Mutating a minibinder against anaerobic nitrite reductase NSHB3

The target is anaerobic nitrite reductase NSHB3 from Poales: MAANGSNVVSRGAVRFTEEQEALVLKSWAIMKNDSAHIGHRFFLKIFEVAPSARQLFSFLRNSDVPLEKNPKLKIHAMAVFVMTCEAAAQLRKTGRVTVRDTTIKRLGSTHFKNGVSDAHFEVAKFALLETIKEAVPASMWSPAMKGAWGEAYDHLVAAIKQGMKPAAA

The starting minibinder is: MTREEVEEFLRELREEARRLREEGDEDAEEIEERLSEALDILAEDPDGSGFIEAFILSFLSFFPRQ

Backbone model:
């Protein structure tokens, strides 16, 4: 086993490897046939682990509907899960994980002021990895598979954090 | 999935959100708007970065805006 991680100087350049991409593509090919149900379970797991995260979502704060039956949550969760998995699948094709100024404009400064914390991203990471573990055949789930999705997610979160910075210093 | 398949998927979700809004669920309008923004980002993607940017928009779109 070659333990390269501690000595890699280009942390953002080649940390998501071709081998990790292959694992993401292999598992996504399985999951995409049931992505609606898997996406829904992903968000339910977020709220199982961190119930207070519900307050981050406007359509949950104003609803008496049980989470499992909330159609807005289901739509949101399906979209987020598919886009997360497709972004992970395309990560090496795009080369850099950067956010165009046009996208920053669409997001608006108010999204960046109000409180998505490192803790929220870590809860979502845990929930994503547990969801994928449950969604793929047990023989496919391995430390390497977990590592591949974790690394992809970390790169995507880095892009989110870059887009959260004010354009003016 | 191909770009066209992702776009079709997002359009289907947007149609579902539209039906909820027409049934009186005002919060579904925000979901509709975010799906439209994601579709716009994918359509404006001349260099292949649109999936990552659509992920960012989708992930952040339901966190507090105010």

No experiment stands behind these structures or binding outcomes; all are computed predictions.

Is Gly48→Pro expected to increase the binder's affinity for the target? Yes, an increase is expected. Gly48, in the binder's third helix, only grazes target Thr94, whereas proline rests against target Lys93, although binder Ile52 loses contact with target Leu91. Proline is rigid and often suits the start of a helix, so it may steady the backbone as well as add contact. This variant becomes the parent sequence.

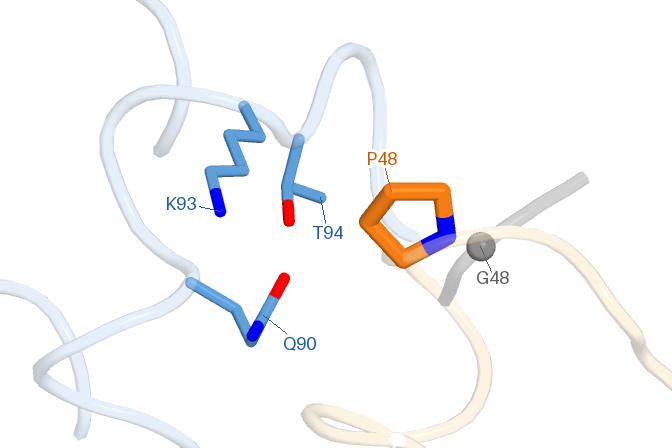
Gly48→Pro near target Gln90, Lys93 and Thr94, with the old side chain gray, the new one orange and target residues blue. Only one of the repeated predictions is pictured each time, with dashes for its possible hydrogen bonds; the text counts only contacts that most of the models share.

What consequence does Phe9→Leu have for binding? Essentially none is predicted. Either side chain lies against target Met78 and Val82 from the first helix, suggesting that this hydrophobic patch does not need an aromatic ring. The parent sequence stays.

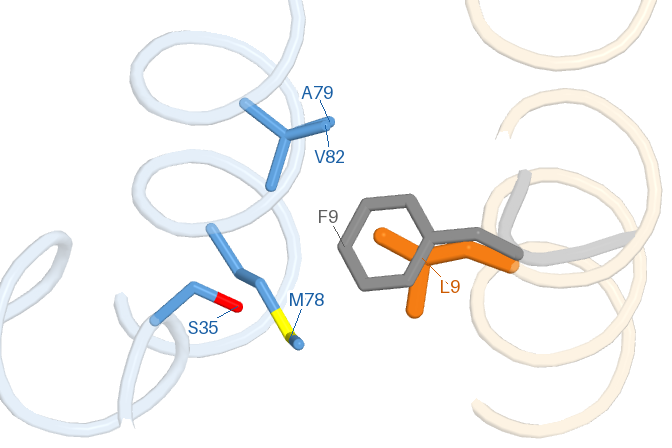
Phe9→Leu with target Met78, Ala79 and Val82.

How would you describe the impact of Phe63→Leu on binding? Negligible, according to the prediction, so it is not kept. In the binder's tail, phenylalanine touches target His120, while leucine meets target Val116 instead. One nonpolar contact apparently substitutes for another.

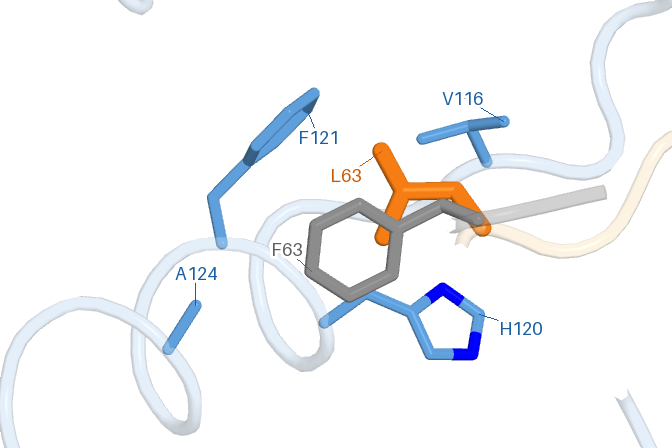
Phe63→Leu with target Val116, His120 and Phe121.

Is Phe63→His expected to raise affinity? No; a decrease is expected, and the parent sequence stands. The contact with target His120 gives way to a hydrogen bond between the backbones of binder His63 and target Leu56. Binder Pro64 shifts from target Leu56 to His111, and binder Ser58 leaves target Met83. Since leucine is tolerated at 63, histidine's polarity is a likelier problem than the loss of phenylalanine itself.

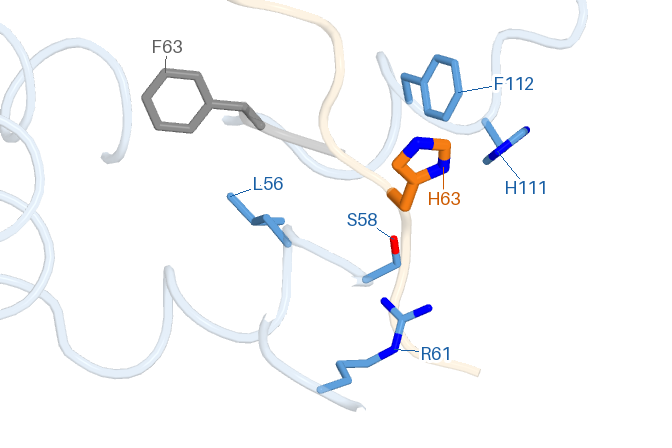
Phe63→His with target Leu56, Ser58 and His111, the old binder laid onto the new pose.

What does Ile41→Leu do to binding? Predicted binding becomes weaker, so isoleucine stays. From the second helix, Ile41 skims target Arg100, Thr103 and Arg106. Leucine settles against Thr103, but binder Ile52 loses target Ala87. The differently branched side chain may disturb the neighboring third helix.

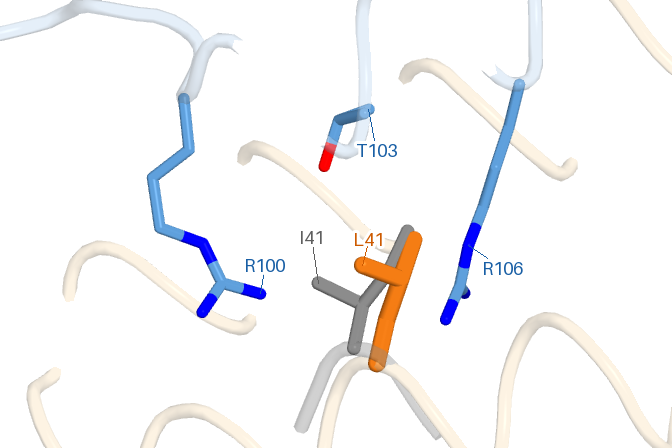
Ile41→Leu with target Arg100, Thr103 and Arg106.

What is the impact of Glu53→Asp? Negligible, the prediction suggests, and the parent sequence is unchanged. Glu53, in the third helix, forms a salt bridge with target Arg100 and hydrogen bonds to that residue's backbone and to target Thr103. The shorter aspartate loses the salt bridge but keeps the hydrogen bonds, which may be the more important part.

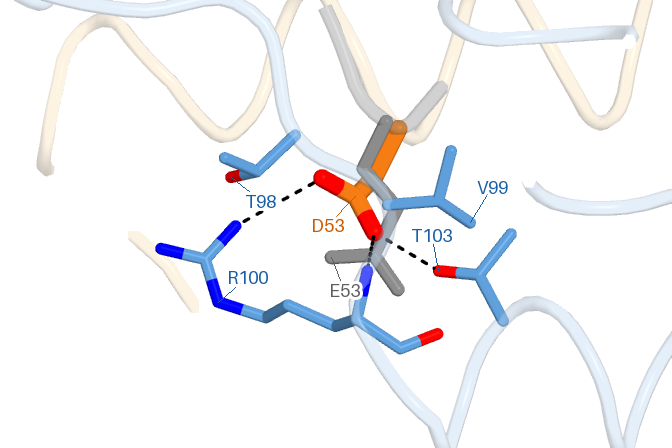
Glu53→Asp with target Val99, Arg100 and Thr103.

Is Leu60→Met expected to increase affinity? No; no change is expected, and leucine remains. Late in the third helix, Leu60 sits against target Leu107 and Ile160. Methionine keeps these and also reaches target Phe112, Val116 and Phe121. The cost of ordering a more flexible side chain may offset its wider reach.

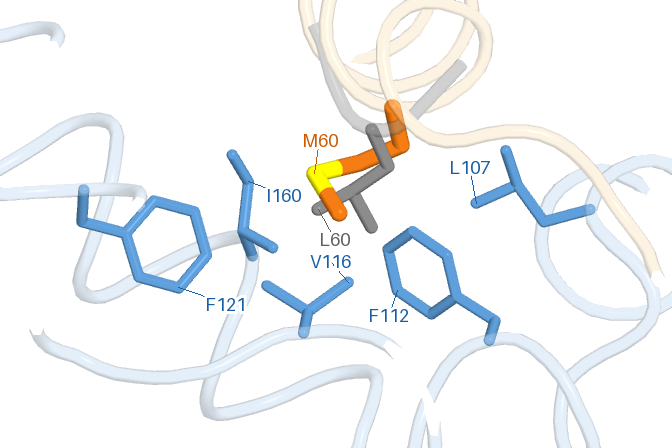
Leu60→Met with target Leu107, Phe112, Val116, Phe121 and Ile160.

What consequence does Ala28→Gln have? Modelled binding becomes much weaker, and the mutation is dropped. Ala28, early in the second helix, lies just within reach of target Lys72; glutamine also brushes target Ile75 and His76 without gripping any of them. Binder Ile31 trades target Phe59 for His76, binder Phe62 gains target Val80, and binder Leu60 loses target Ile160. These scattered shifts suggest that a larger polar residue here unsettles the whole fit.

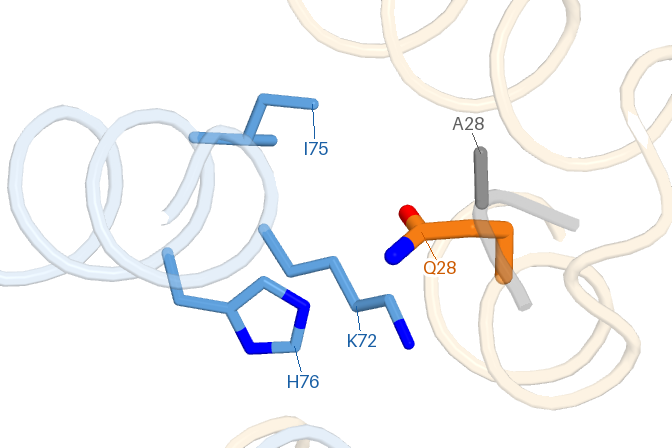
Ala28→Gln with target Lys72, Ile75 and His76.

How would you describe the effect of Glu16→Thr? Negative, by prediction, so glutamate stays. Both residues touch target Ile75 from the first helix, while binder Ser58 loses target Met83. The local contacts do not explain the decline, though threonine's lower preference for helices could contribute.

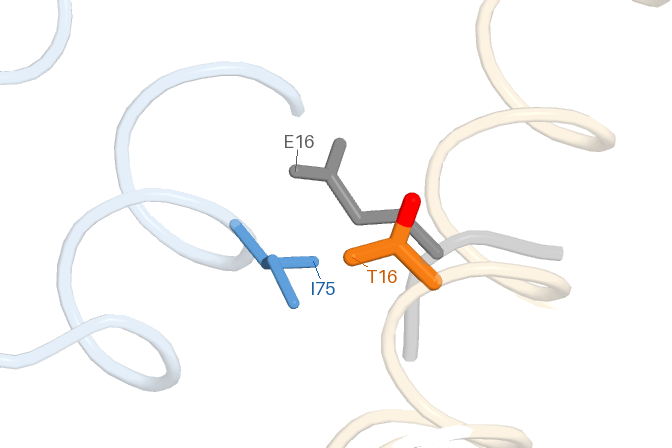
Glu16→Thr with target Ile75.

Is Ser58→Leu expected to strengthen binding? Yes, a gain is expected. Both residues contact target Met83 from the third helix, and with leucine present, binder Phe51 also engages target Met83 and Glu86. A helix-favoring, nonpolar side chain plausibly suits the methionine better than a small hydroxyl group does. Leu58 joins Pro48 in the parent sequence.

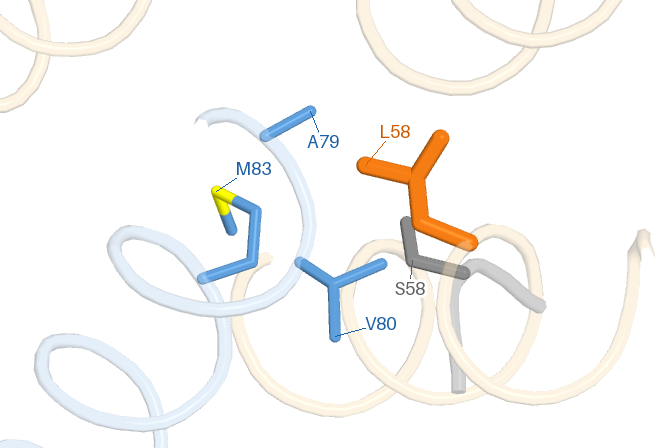
Ser58→Leu with target Ala79, Val80 and Met83.

What follows from Gln66→Asn? Predicted binding is about the same, and the step is not carried forward. Neither amide holds a lasting contact with the target from the binder's last position, so shortening it probably has little to affect.

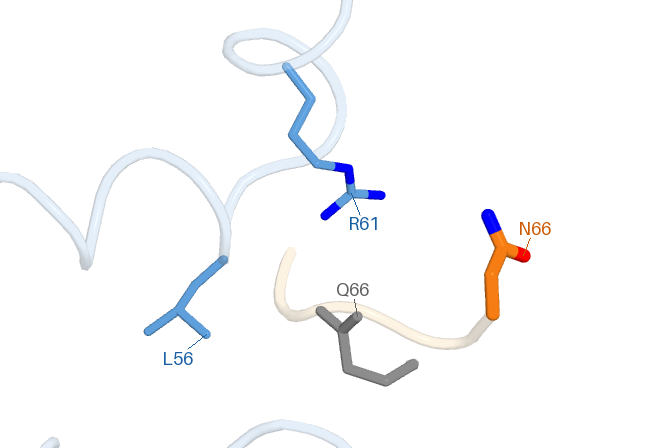
Gln66→Asn with target Leu56 and Arg61.

How does Ser49→Gln affect binding? Negatively, in the model, so serine stays. Near the start of the third helix, Ser49 lightly touches target Thr94 and Val97. Glutamine hydrogen bonds to the backbone of target Thr98, and binder Asp45 gains a salt bridge with target Arg100. These gains leave the decline unexplained, and show that added polar contacts need not improve a design.

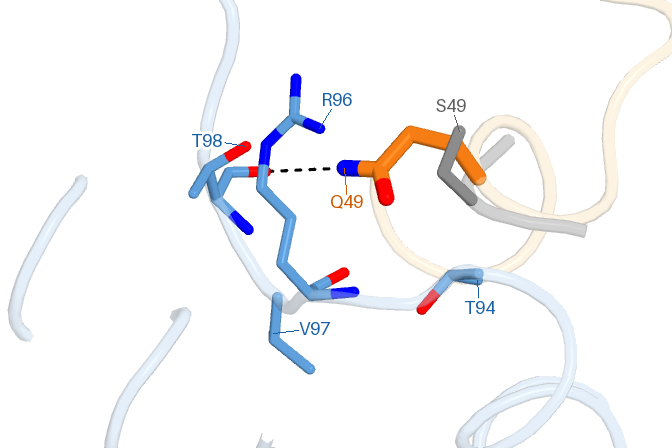
Ser49→Gln with target Thr94, Val97 and Thr98.

Is Glu37→Tyr expected to increase affinity? No; it is expected to stay level, and the mutation is set aside. Glu37, in the second helix, lies against target Arg106 and forms a salt bridge with it, whereas tyrosine hardly reaches it. Either that bridge is worth little, or new contacts, such as binder Ile56 with target Val99, compensate.

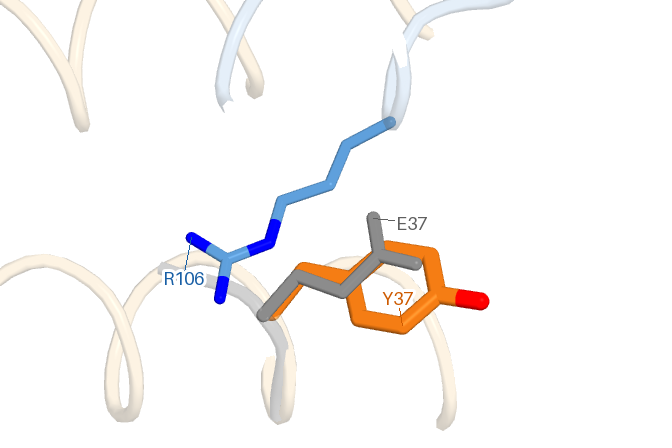
Glu37→Tyr with target Arg106.

What consequence does Glu44→Asp have? Little or none is computed, so the parent sequence stands. At the end of the second helix, both acids form a salt bridge with target Arg100, whose long, flexible side chain can presumably accommodate either length.

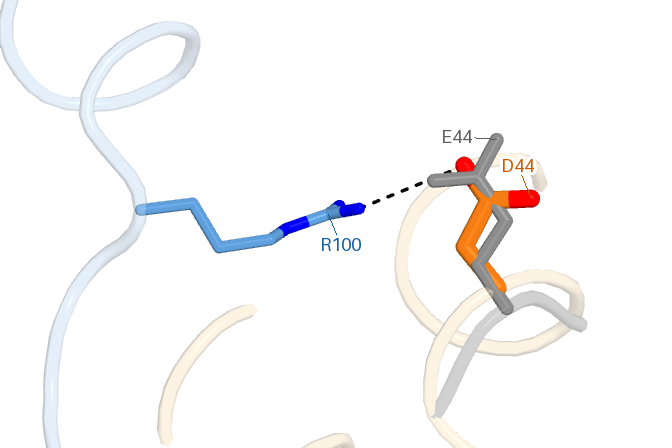
Glu44→Asp with target Arg100.

How would you describe the impact of Leu35→Ile? Negligible, as modelled, and leucine is retained. This second-helix residue grazes target Ile75 and Ala79 as leucine, and only Ile75 as isoleucine. Elsewhere, gains and losses may cancel: binder Phe62, for example, exchanges target Phe59 for Phe43 and Ile46.

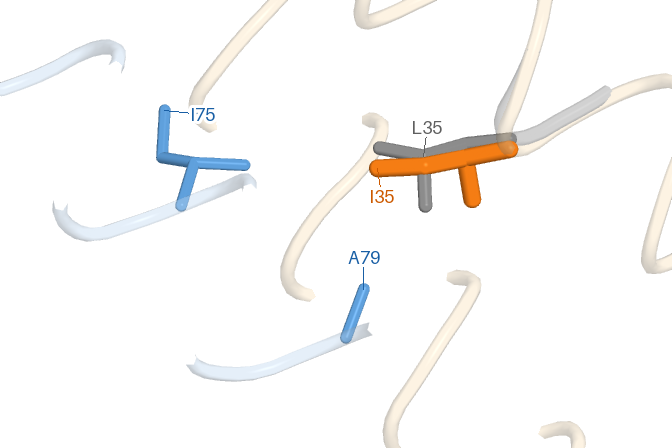
Leu35→Ile with target Ile75 and Ala79.

Is Glu37→Gln expected to improve binding? No; no change is expected, so glutamate remains. Glutamine still lies against target Arg106 but cannot form the salt bridge. Together with the tyrosine step, this suggests that the charge at 37 is dispensable.

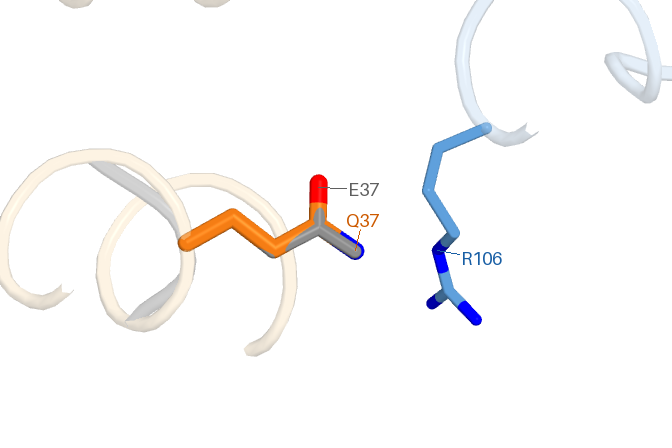
Glu37→Gln with target Arg106.

What does Asp27→Glu mean for binding? The prediction is essentially unchanged, and the mutation is not kept. At the start of the second helix, both acids touch target Phe59 and Lys72. Glutamate adds a hydrogen bond to target Asn62, which may gain little over bonding to water.

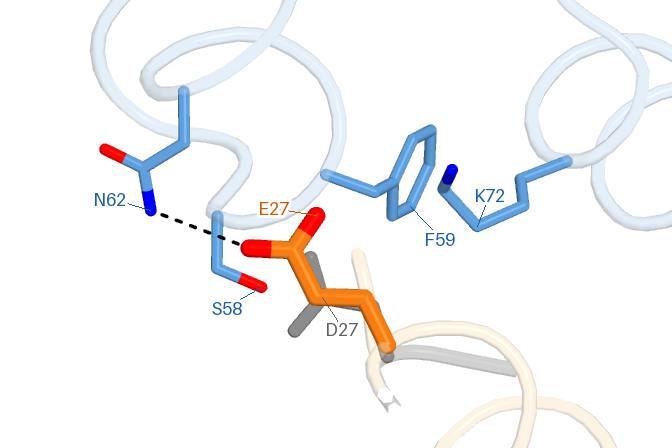
Asp27→Glu with target Phe59, Asn62 and Lys72.

What is the impact of Glu30→Gln? Negligible, in the prediction, so the parent sequence stays. In the second helix, glutamate makes only glancing contact with target Ser58, while glutamine hydrogen bonds to it. Neither that bond nor the lost charge seems to matter much.

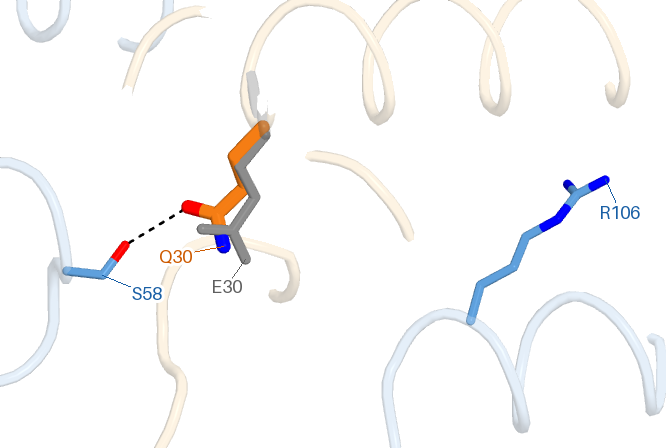
Glu30→Gln with target Ser58 and Arg106.

The best design overall carries Gly48→Pro + Ser58→Leu. It is predicted to bind far better than the starting design, and its interface is modelled with confidence.

Its sequence is: MTREEVEEFLRELREEARRLREEGDEDAEEIEERLSEALDILAEDPDPSGFIEAFILLFLSFFPRQ

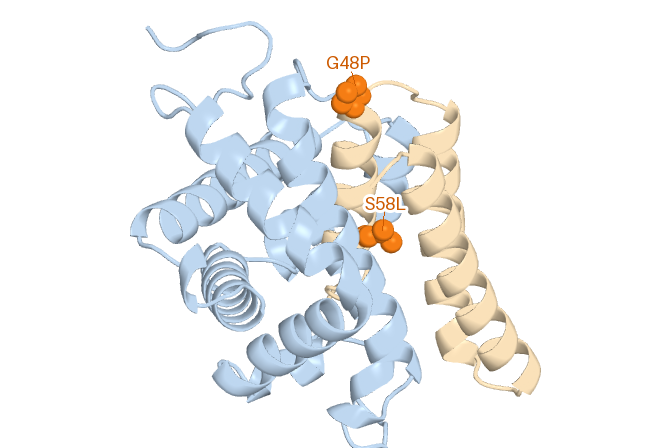
The final complex, with the target pale blue, the binder pale orange and the side chains that differ from the start as orange spheres.

What does this target want from a binder? The predictions favor a largely hydrophobic third helix. Binder Phe51, Ile52, Phe55 and Leu58 cover the target surface around Met83, Ala87 and Leu91, while binder Ile56, Phe59 and Leu60 gather around target Ile160. Nonpolar binder residues 9, 13 and 31 extend the interface across target Ile75, Met78, Ala79 and Val82, and binder Phe62 and Phe63 meet target Phe57. Many of these were never mutated, so their roles are inferred from the structure. The direct evidence favors proline at 48 and leucine at 58, and permits leucine at 9 or 63 and methionine at 60.

Around this core, binder Asp25 pairs with target Lys72, binder Glu44 with target Arg100, and binder Glu53 hydrogen bonds to target Thr103 and the Arg100 backbone. Either acid serves at 27, 44 or 53, and 30 and 37 need no charge. The predictions favor keeping small residues at 28 and 49, and avoiding histidine at 63, leucine at 41, threonine at 16, glutamine at 49 and, above all, glutamine at 28.